An aspartate on one helix of the target, a bacterial cytochrome c domain-containing protein, lay where several residues of the nanobody's CDR3 converged. All structures and binding outcomes described here were computed, and none was measured.

Target sequence: MLAGLASVALAEPSPARQQELVRLVRQDCGSCHGMTLRGGLGPALLPATLAEKPAEGLVATIIGGRPGTPMPPWHRFLAEDEAQWIVAKLMAGFPE

Starting nanobody: QVQLQESGGGLVQPGGSLRLSCAASGSIDDYDLMGWYRQAPGKQREPVAISTSDGNAAYAEPVKGRFTISRDNAQNKVYLQMNSLKPEDTAVYYCWLRFLGLGRESWGQGTQVTVSS

The predicted pose of the binder on its target:
């Protein structure tokens, strides 16, 4: 049966969780990156700003933070697959 | 949820210094973010400096090297040292604390800083 491989590749947060993640990114990450993600105390999180960065590196930064900097770890709030979803959306243009 | 009260604002000449203080009504130890925002007339409120609980701090580009955020957890106070002040620093400055994870935030009432010759 081929469906198992497709399921792993296509898993996304539920619609309700997606709405929570959008609010979390805009409000919590937005405290430093700007509520519009155009930058603030931290860099912008726009597709052009992120285009040359590896997605896996961005996920690792979200989950573990950047020790010695103001970017805190987010594993308290986010599963790794949720961080992957967030990064994909940031690189494509983040939802409202 | 703590209540916040700013002090230390006032009128100062360009190039001068001010130290803002923010007194919290209770413990600040558990807040994830502590910081200062400002709002100039006709503009949106913007972050100036934010400190994480581990003591790292981020600053808005126009204030880097001139402003320093610090805190005293024992006295439940947050400070903003403002040096080399410029007229564009004129604004109401607000103290702010936040719990991450869509948690609560607290705002002070604001203190006016005016930089003018």
């Amino acid at each position: 049966m081929l469906a198992g491989l497709a399921s792993v590749a296509l898993a996304e947060p539920s619609p309700a969780r997606q709405q929570e993640l959008v609010r979390l990114v805009r409000q919590d990450c937005g405290s430093c990156h700007g509520m519009t993600l155009r930058g603030g105390l931290g860099p912008a999180l726009l597709p052009a700003t992120l285009a040359e960065k590896p997605a896996e590196g961005l996920v690792a930064t979200i989950i573990g933070g950047r020790p010695g900097t103001p970017m805190p770890p987010w594993h308290r709030f986010l599963a790794e697959d949720e961080a992957q979803w967030i990064v994909a959306k940031l690189m494509a243009g983040f939802p409202e | 949820q703590v209540q916040l009260q700013e002090s230390g604002g006032g009128l100062v000449q360009p190039g001068g210094s001010l130290r803002l203080s923010c007194a919290a009504s209770g413990s600040i130890d558990d807040y994830d973010l502590m910081g200062w925002y400002r709002q100039a007339p006709g503009k949106q409120r913007e972050p100036v400096a934010i400190s994480t609980s581990d003591g790292n701090a981020a600053y808005a580009e126009p204030v880097k090297g001139r402003f320093t955020i610090s805190r005293d957890n024992a006295q439940n106070k947050v400070y903003l040292q403002m040096n080399s002040l410029k007229p564009e620093d004129t604004a109401v400055y607000y103290c702010w604390l936040r719990f991450l994870g869509l948690g609560r935030e607290s705002w002070g009432q604001g203190t006016q800083v005016t930089v003018s010759s």

Numbering runs sequentially along each chain, not by an antibody scheme. The aspartate, target Asp28, formed a salt bridge with binder Arg98 and hydrogen bonds with the backbone of Gly101 and Leu102, while Leu100 lay between it and the target's Trp74 and Phe77. CDR2 covered target Cys32, Leu41 and the Gly68–Pro70 loop, and Asp32 in CDR1 paired with target Arg76. Each trial mutated the working design, meaning the best nanobody so far, and was judged against it.

Swapping in I50L/G101Y for the first trial gave a much weaker predicted binder. In CDR2, Leu50 kept target Leu41 but lost Cys32. Tyr101 preserved the backbone bond to Asp28, lay against target Leu24 and Phe77, and hydrogen-bonded to Arg17. Those additions did not translate into a gain, perhaps because the altered branching at 50 fitted poorly or the loop needed glycine's flexibility.

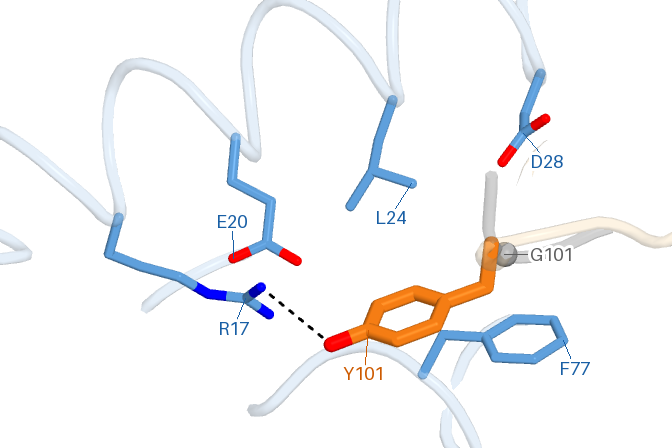
G101Y near target Arg17, Leu24, Asp28 and Phe77, with the old side chain gray, the new one orange and target residues blue. The close-ups each come from a single predicted structure, whose polar contacts are dashed; only those that persist from model to model count as bonds in the text.

The computed affinity of the L33V/L100K variant came out far behind. Binder Leu33, in CDR1, had only grazed target Ser31, whereas Leu100 had rested on Trp74 and Phe77. The variant could not be placed reliably, so its contacts were unknown, though a charged lysine would plausibly suit that aromatic surface poorly.

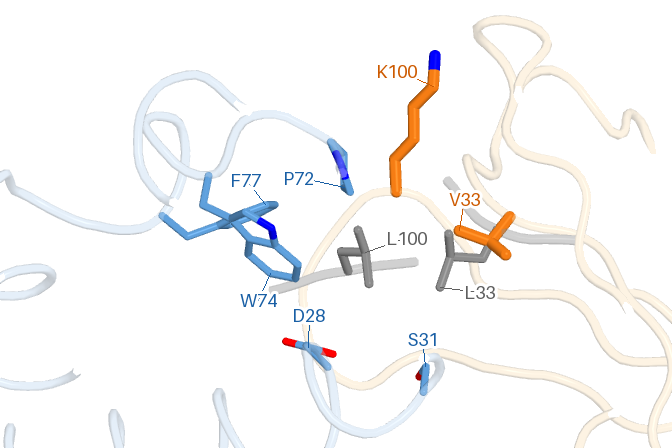
L33V/L100K laid onto the earlier design's pose, with target Asp28, Ser31, Trp74 and Phe77.

When the nanobody carried A57I/Y59W, it was predicted to bind more strongly, and this became the working design. Both CDR2 positions were peripheral before and after, 57 brushing target Pro70 and 59 brushing Leu41. The contacts did not explain the gain, nor could it be assigned to either mutation.

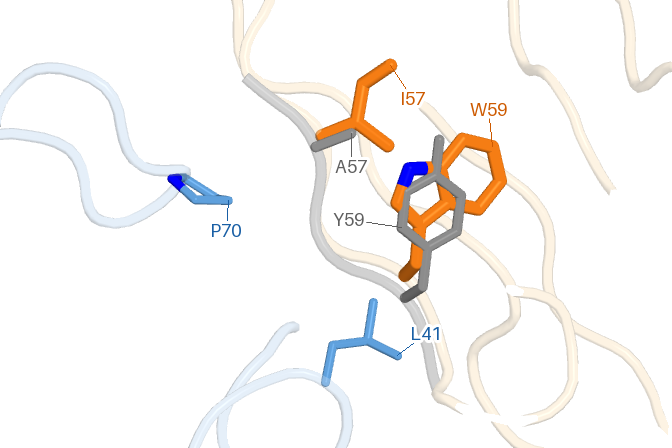
A57I/Y59W beside target Leu41 and Pro70.

With R98Q/L102N, the modelled complex seemed much more loosely bound. Binder Gln98 hydrogen-bonded to target Asp28 and Ser31 but, being neutral, gave up the salt bridge. Polar Asn102 lost leucine's packing along target Glu20, Arg23 and Leu24, as well as the backbone bond to Asp28. Binder Gly103 picked up such a bond, apparently too little compensation.

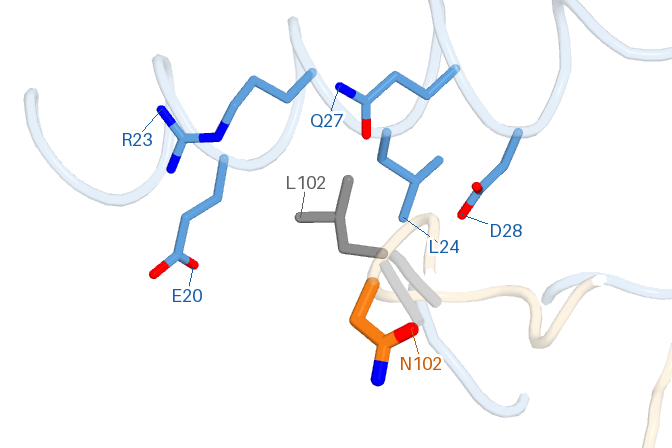
L102N with target Glu20, Arg23, Leu24, Gln27 and Asp28.

Introducing N56D/L102R left a weaker predicted binder. In CDR2, Asn56 had hydrogen-bonded to the backbone of target Thr69; Asp56 lost that bond and the contact with Gly68. An amide can donate a hydrogen bond where a carboxylate cannot, which may be the reason. Binder Arg102 found no stable contact, possibly disfavored by target Arg23.

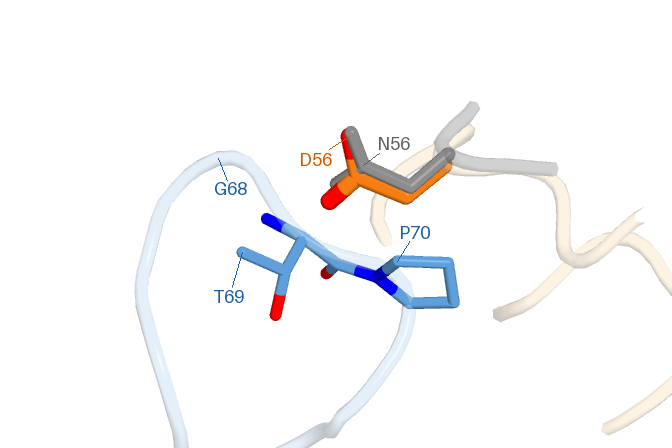
N56D beside target Gly68, Thr69 and Pro70.

For N56D/A58N, predicted affinity fell far below that of the working design. Binder Asp56 again lacked the Thr69 bond and the Gly68 contact. Asn58 still lay against target Leu41 and Pro70, as alanine had, but it set a polar group between two nonpolar side chains, a likely additional cost.

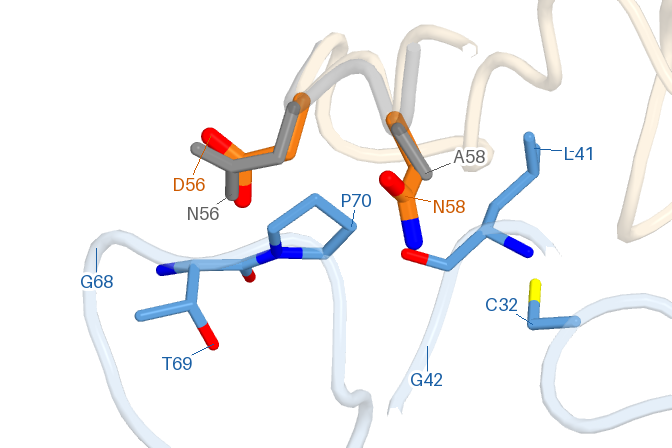
N56D/A58N with target Leu41, Gly68, Thr69 and Pro70.

Mutated by A58K/F99W, the nanobody was expected to bind much less strongly. Lys58 retained target Leu41 and Pro70, and Trp99 in CDR3 only skimmed Asp28, like the phenylalanine before it. Unchanged partners offered no clear explanation, although a long, charged residue may have been awkward in alanine's place.

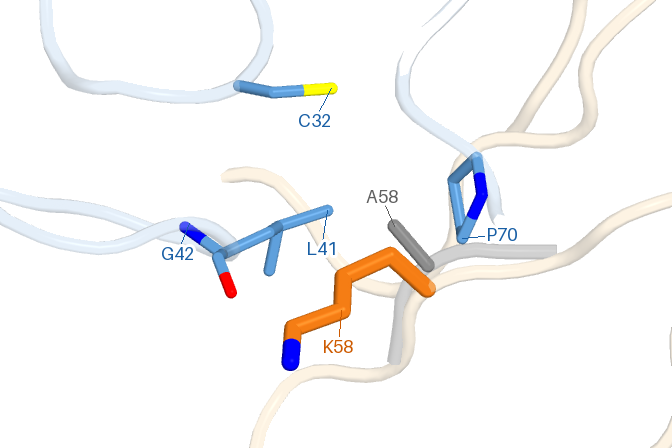
A58K with target Cys32, Leu41, Gly42 and Pro70.

With I50M/L102F, the complex looked far looser in the prediction. Binder Met50 held target Ser31 and Leu41 but, like Leu50 earlier, lost Cys32. Phe102 reproduced leucine's packing on the helix and its backbone bond to Asp28. The visible loss was therefore at 50, though the ring could also have contributed.

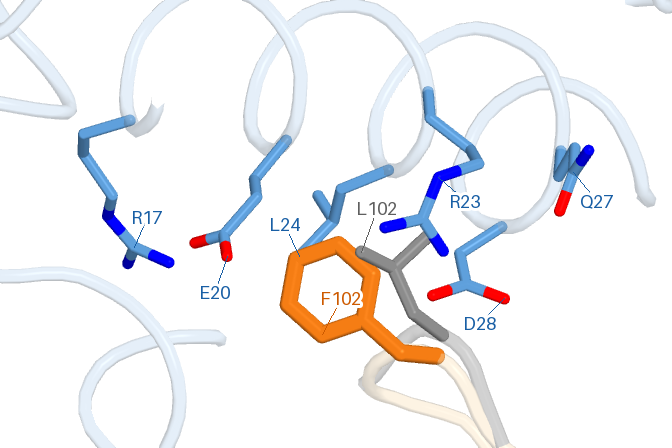
L102F with target Glu20, Arg23, Leu24 and Asp28.

Putting in R98T/G101N produced a much weaker binder by computation, with no trustworthy pose. Both CDR3 positions had engaged target Asp28. A short, neutral threonine could not have replaced arginine's salt bridge, and asparagine may have disturbed the backbone shape that glycine allowed.

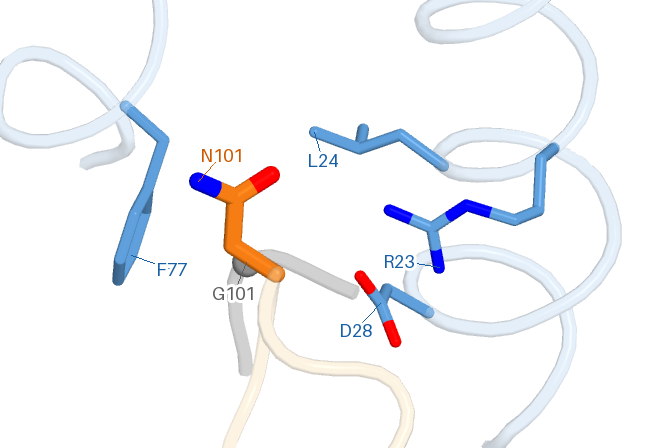
G101N near target Arg23, Leu24, Asp28 and Phe77.

The modelled affinity of the I57T/W59Y variant trailed by a wide margin. Binder Thr57 and the restored Tyr59 remained at the fringe of target Pro70 and Leu41, just like their predecessors. Once more this pair shifted the outcome without any change in contacts to account for it.

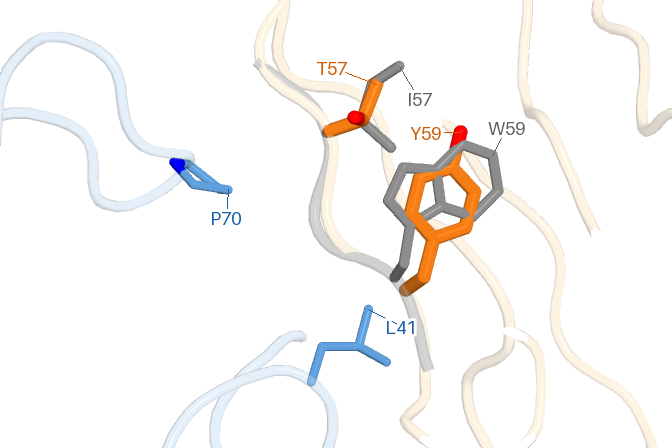
I57T/W59Y beside target Leu41 and Pro70.

Given N56D/W96A, the nanobody was predicted to bind far less strongly, and its position on the target became uncertain. Besides replacing the amide that had bonded to target Thr69, this removed a large ring at the base of CDR3. That tryptophan had touched target Ser31 in the starting complex and may also have supported the loop.

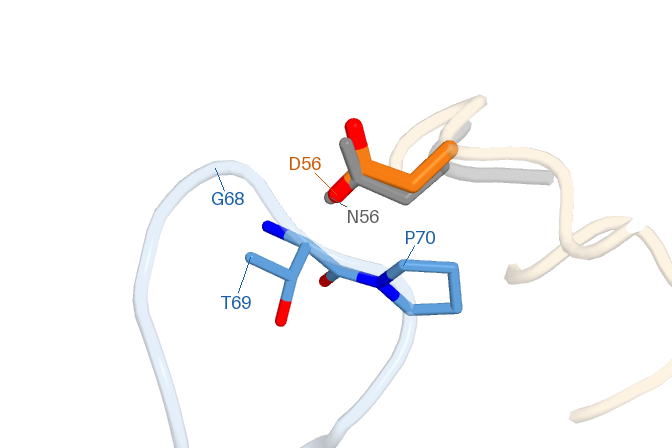
N56D near target Gly68, Thr69 and Pro70.

With D32V/I57L, the computed complex appeared much less tightly bound. Binder Val32 could not form the salt bridge to target Arg76 and made no lasting contact, while Leu57 stayed marginal to Pro70. Unmutated Leu102 also lost its hold on target Arg23, Leu24 and Asp28, suggesting that the CDR1 charge pair helped to seat the whole nanobody.

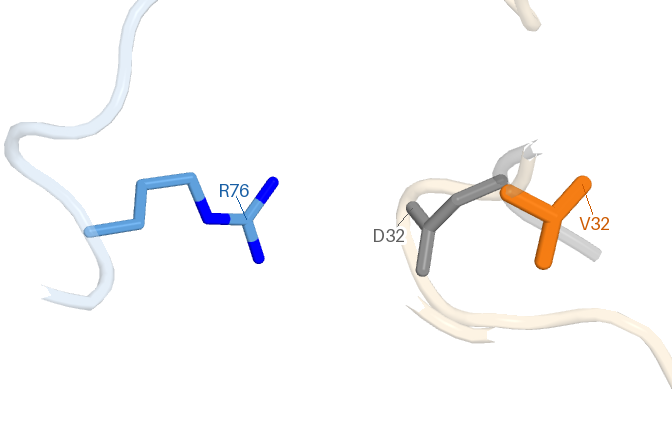
D32V opposite target Arg76.

Swapping in I57T/R98K yielded a stronger predicted binder, which became the working design, with Trp59 retained. Binder Lys98 kept the salt bridge to target Asp28 and packed against that residue, where arginine had leaned on Gln27. Thr57 still only brushed Pro70. Lysine may have fitted the aspartate better, but neither mutation was tested alone. Since Thr57 had also appeared in the Tyr59 variant, that earlier loss now looked more likely to reflect removal of the tryptophan.

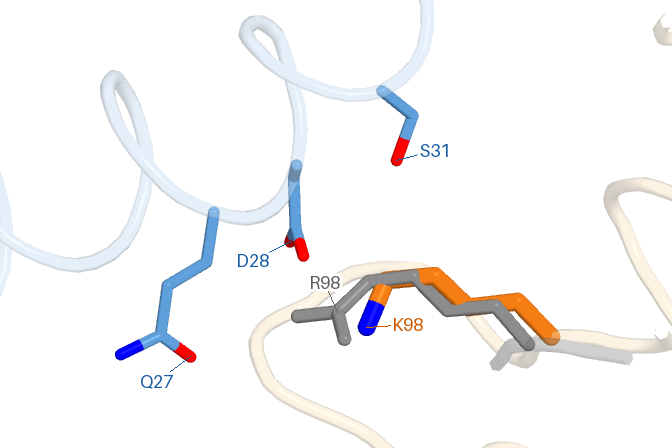
R98K with target Gln27, Asp28 and Ser31.

Against this new working design, the predicted affinity of I50A/N56Q came out far lower. Binder Ala50 was too short for target Ser31 and Cys32 and scarcely reached Leu41. Gln56 still covered Gly68 through Pro70 but lost the Thr69 bond, so an amide alone was apparently insufficient without the right length. A new bond from framework Tyr37 to the target's Ser31 backbone did not make up the difference.

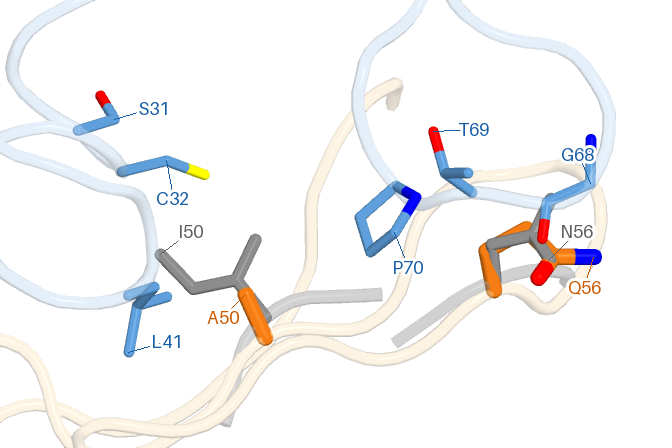
I50A/N56Q with target Ser31, Cys32, Leu41 and the Gly68–Pro70 loop.

Carrying D54G/L102F, the nanobody was expected to bind less strongly. Position 54 in CDR2 had no persistent target contact with either residue. Binder Phe102 kept Arg23, Leu24 and the Asp28 backbone bond, exchanging Gln27 for Glu20. Such modest changes left the cause unclear; glycine may have loosened CDR2, or the ring may have fitted less well.

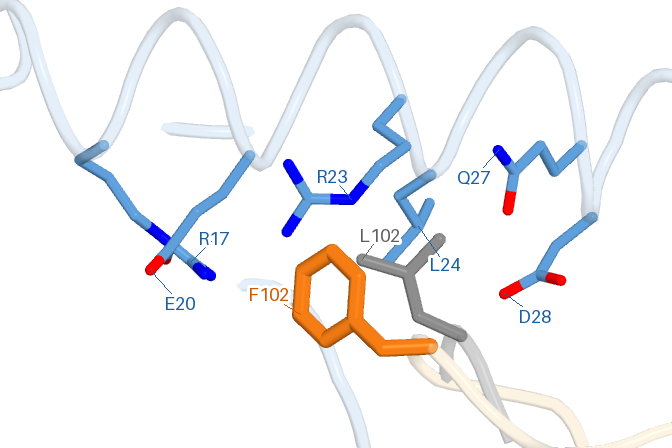
L102F with target Glu20, Arg23, Leu24, Gln27 and Asp28.

With L100R/L102V, the model showed a much more loosely bound complex. Binder Arg100 kept target Trp74 and Phe77, reached Pro72 and hydrogen-bonded to the Pro73 backbone, but it left Asp28 and brought positive charge close to Arg76. The shorter Val102 lost steady contact with the helix. Repulsion and lost packing probably outweighed the additions, which included binder Thr52 touching Pro72.

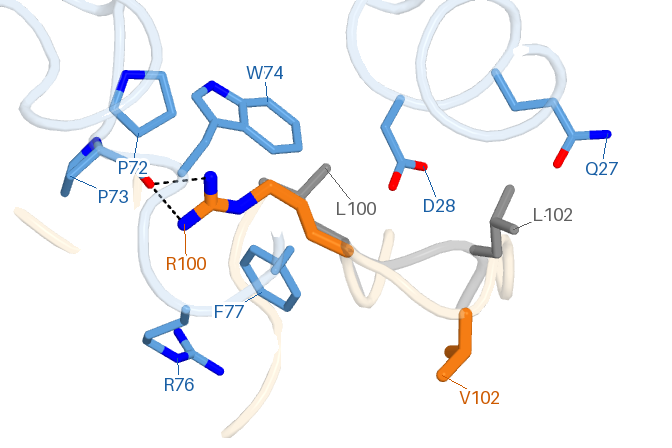
L100R/L102V with target Asp28, Pro73, Trp74, Arg76 and Phe77.

Substituting N56D/W59Y gave a far weaker predicted binder. Binder Asp56 kept Gly68 this time but still lacked the Thr69 bond, and Tyr59 remained peripheral to Leu41. Unmutated Ile50 lost target Ser31 and Cys32, hinting that CDR2 had shifted.

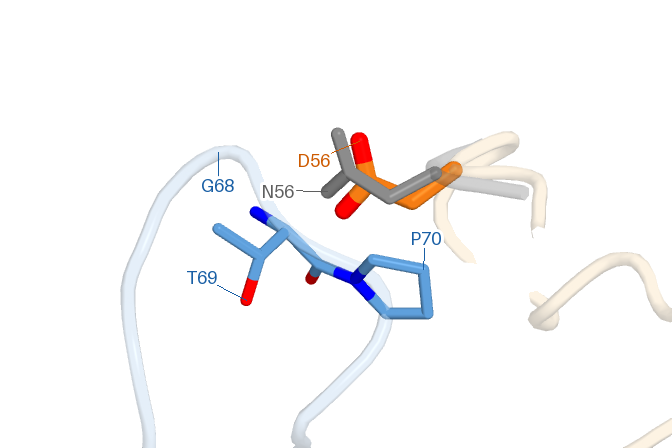
N56D with target Gly68, Thr69 and Pro70.

The computed affinity of the G101P/L102M variant came out behind. Binder Pro101 touched target Phe77 but lost the bond to Asp28, as expected of a residue with no backbone NH. Met102 kept its own backbone bond and the packing on Arg23 and Leu24, though not Gln27.

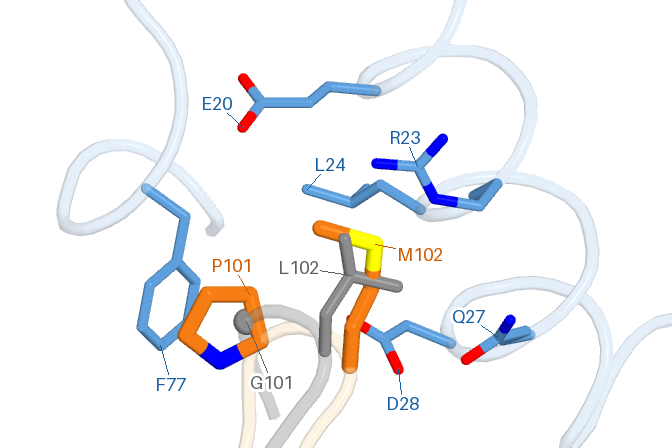
G101P/L102M with target Arg23, Leu24, Gln27, Asp28 and Phe77.

The best design overall was thus the one reached with I57T/R98K, which differed from the start by A57T/Y59W/R98K. It had a confidently modelled interface and was predicted to bind more strongly than the starting nanobody.

Final nanobody: QVQLQESGGGLVQPGGSLRLSCAASGSIDDYDLMGWYRQAPGKQREPVAISTSDGNTAWAEPVKGRFTISRDNAQNKVYLQMNSLKPEDTAVYYCWLKFLGLGRESWGQGTQVTVSS

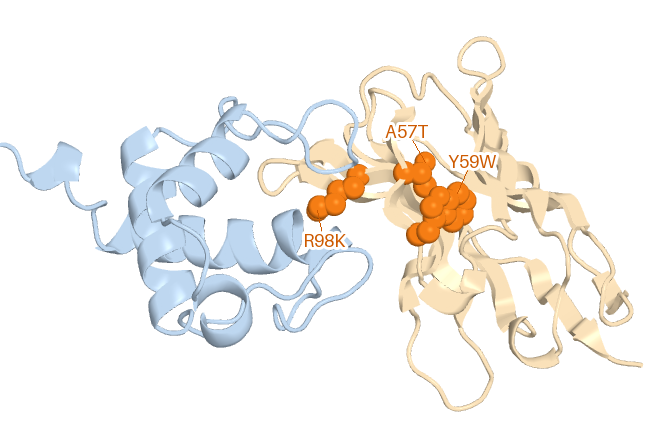
The whole final complex, with the target pale blue, the binder pale orange and side chains that differ from the start as orange spheres.

Because mutations always came in pairs, preferences at single positions remained inferences. The predictions favored surrounding target Asp28 with a positive charge at binder position 98, lysine in the best design, and with backbone hydrogen bonds from Gly101 and Leu102. They favored leucine at 100 against target Trp74 and Phe77, leucine at 102 along Arg23 and Leu24, and an aspartate at 32 facing Arg76.

In CDR2 they favored isoleucine at 50 to reach target Cys32 and Leu41, asparagine at 56 to bond to the Thr69 backbone, and a small alanine at 58 beside Leu41 and Pro70. Tryptophan at 59 accompanied both gains despite its slight contact. The predictions argued against neutralizing either salt bridge, putting positive charge at 100, placing aspartate at 56, or making 102 short or polar. Extra contacts did not rescue the variants that gave up these interactions.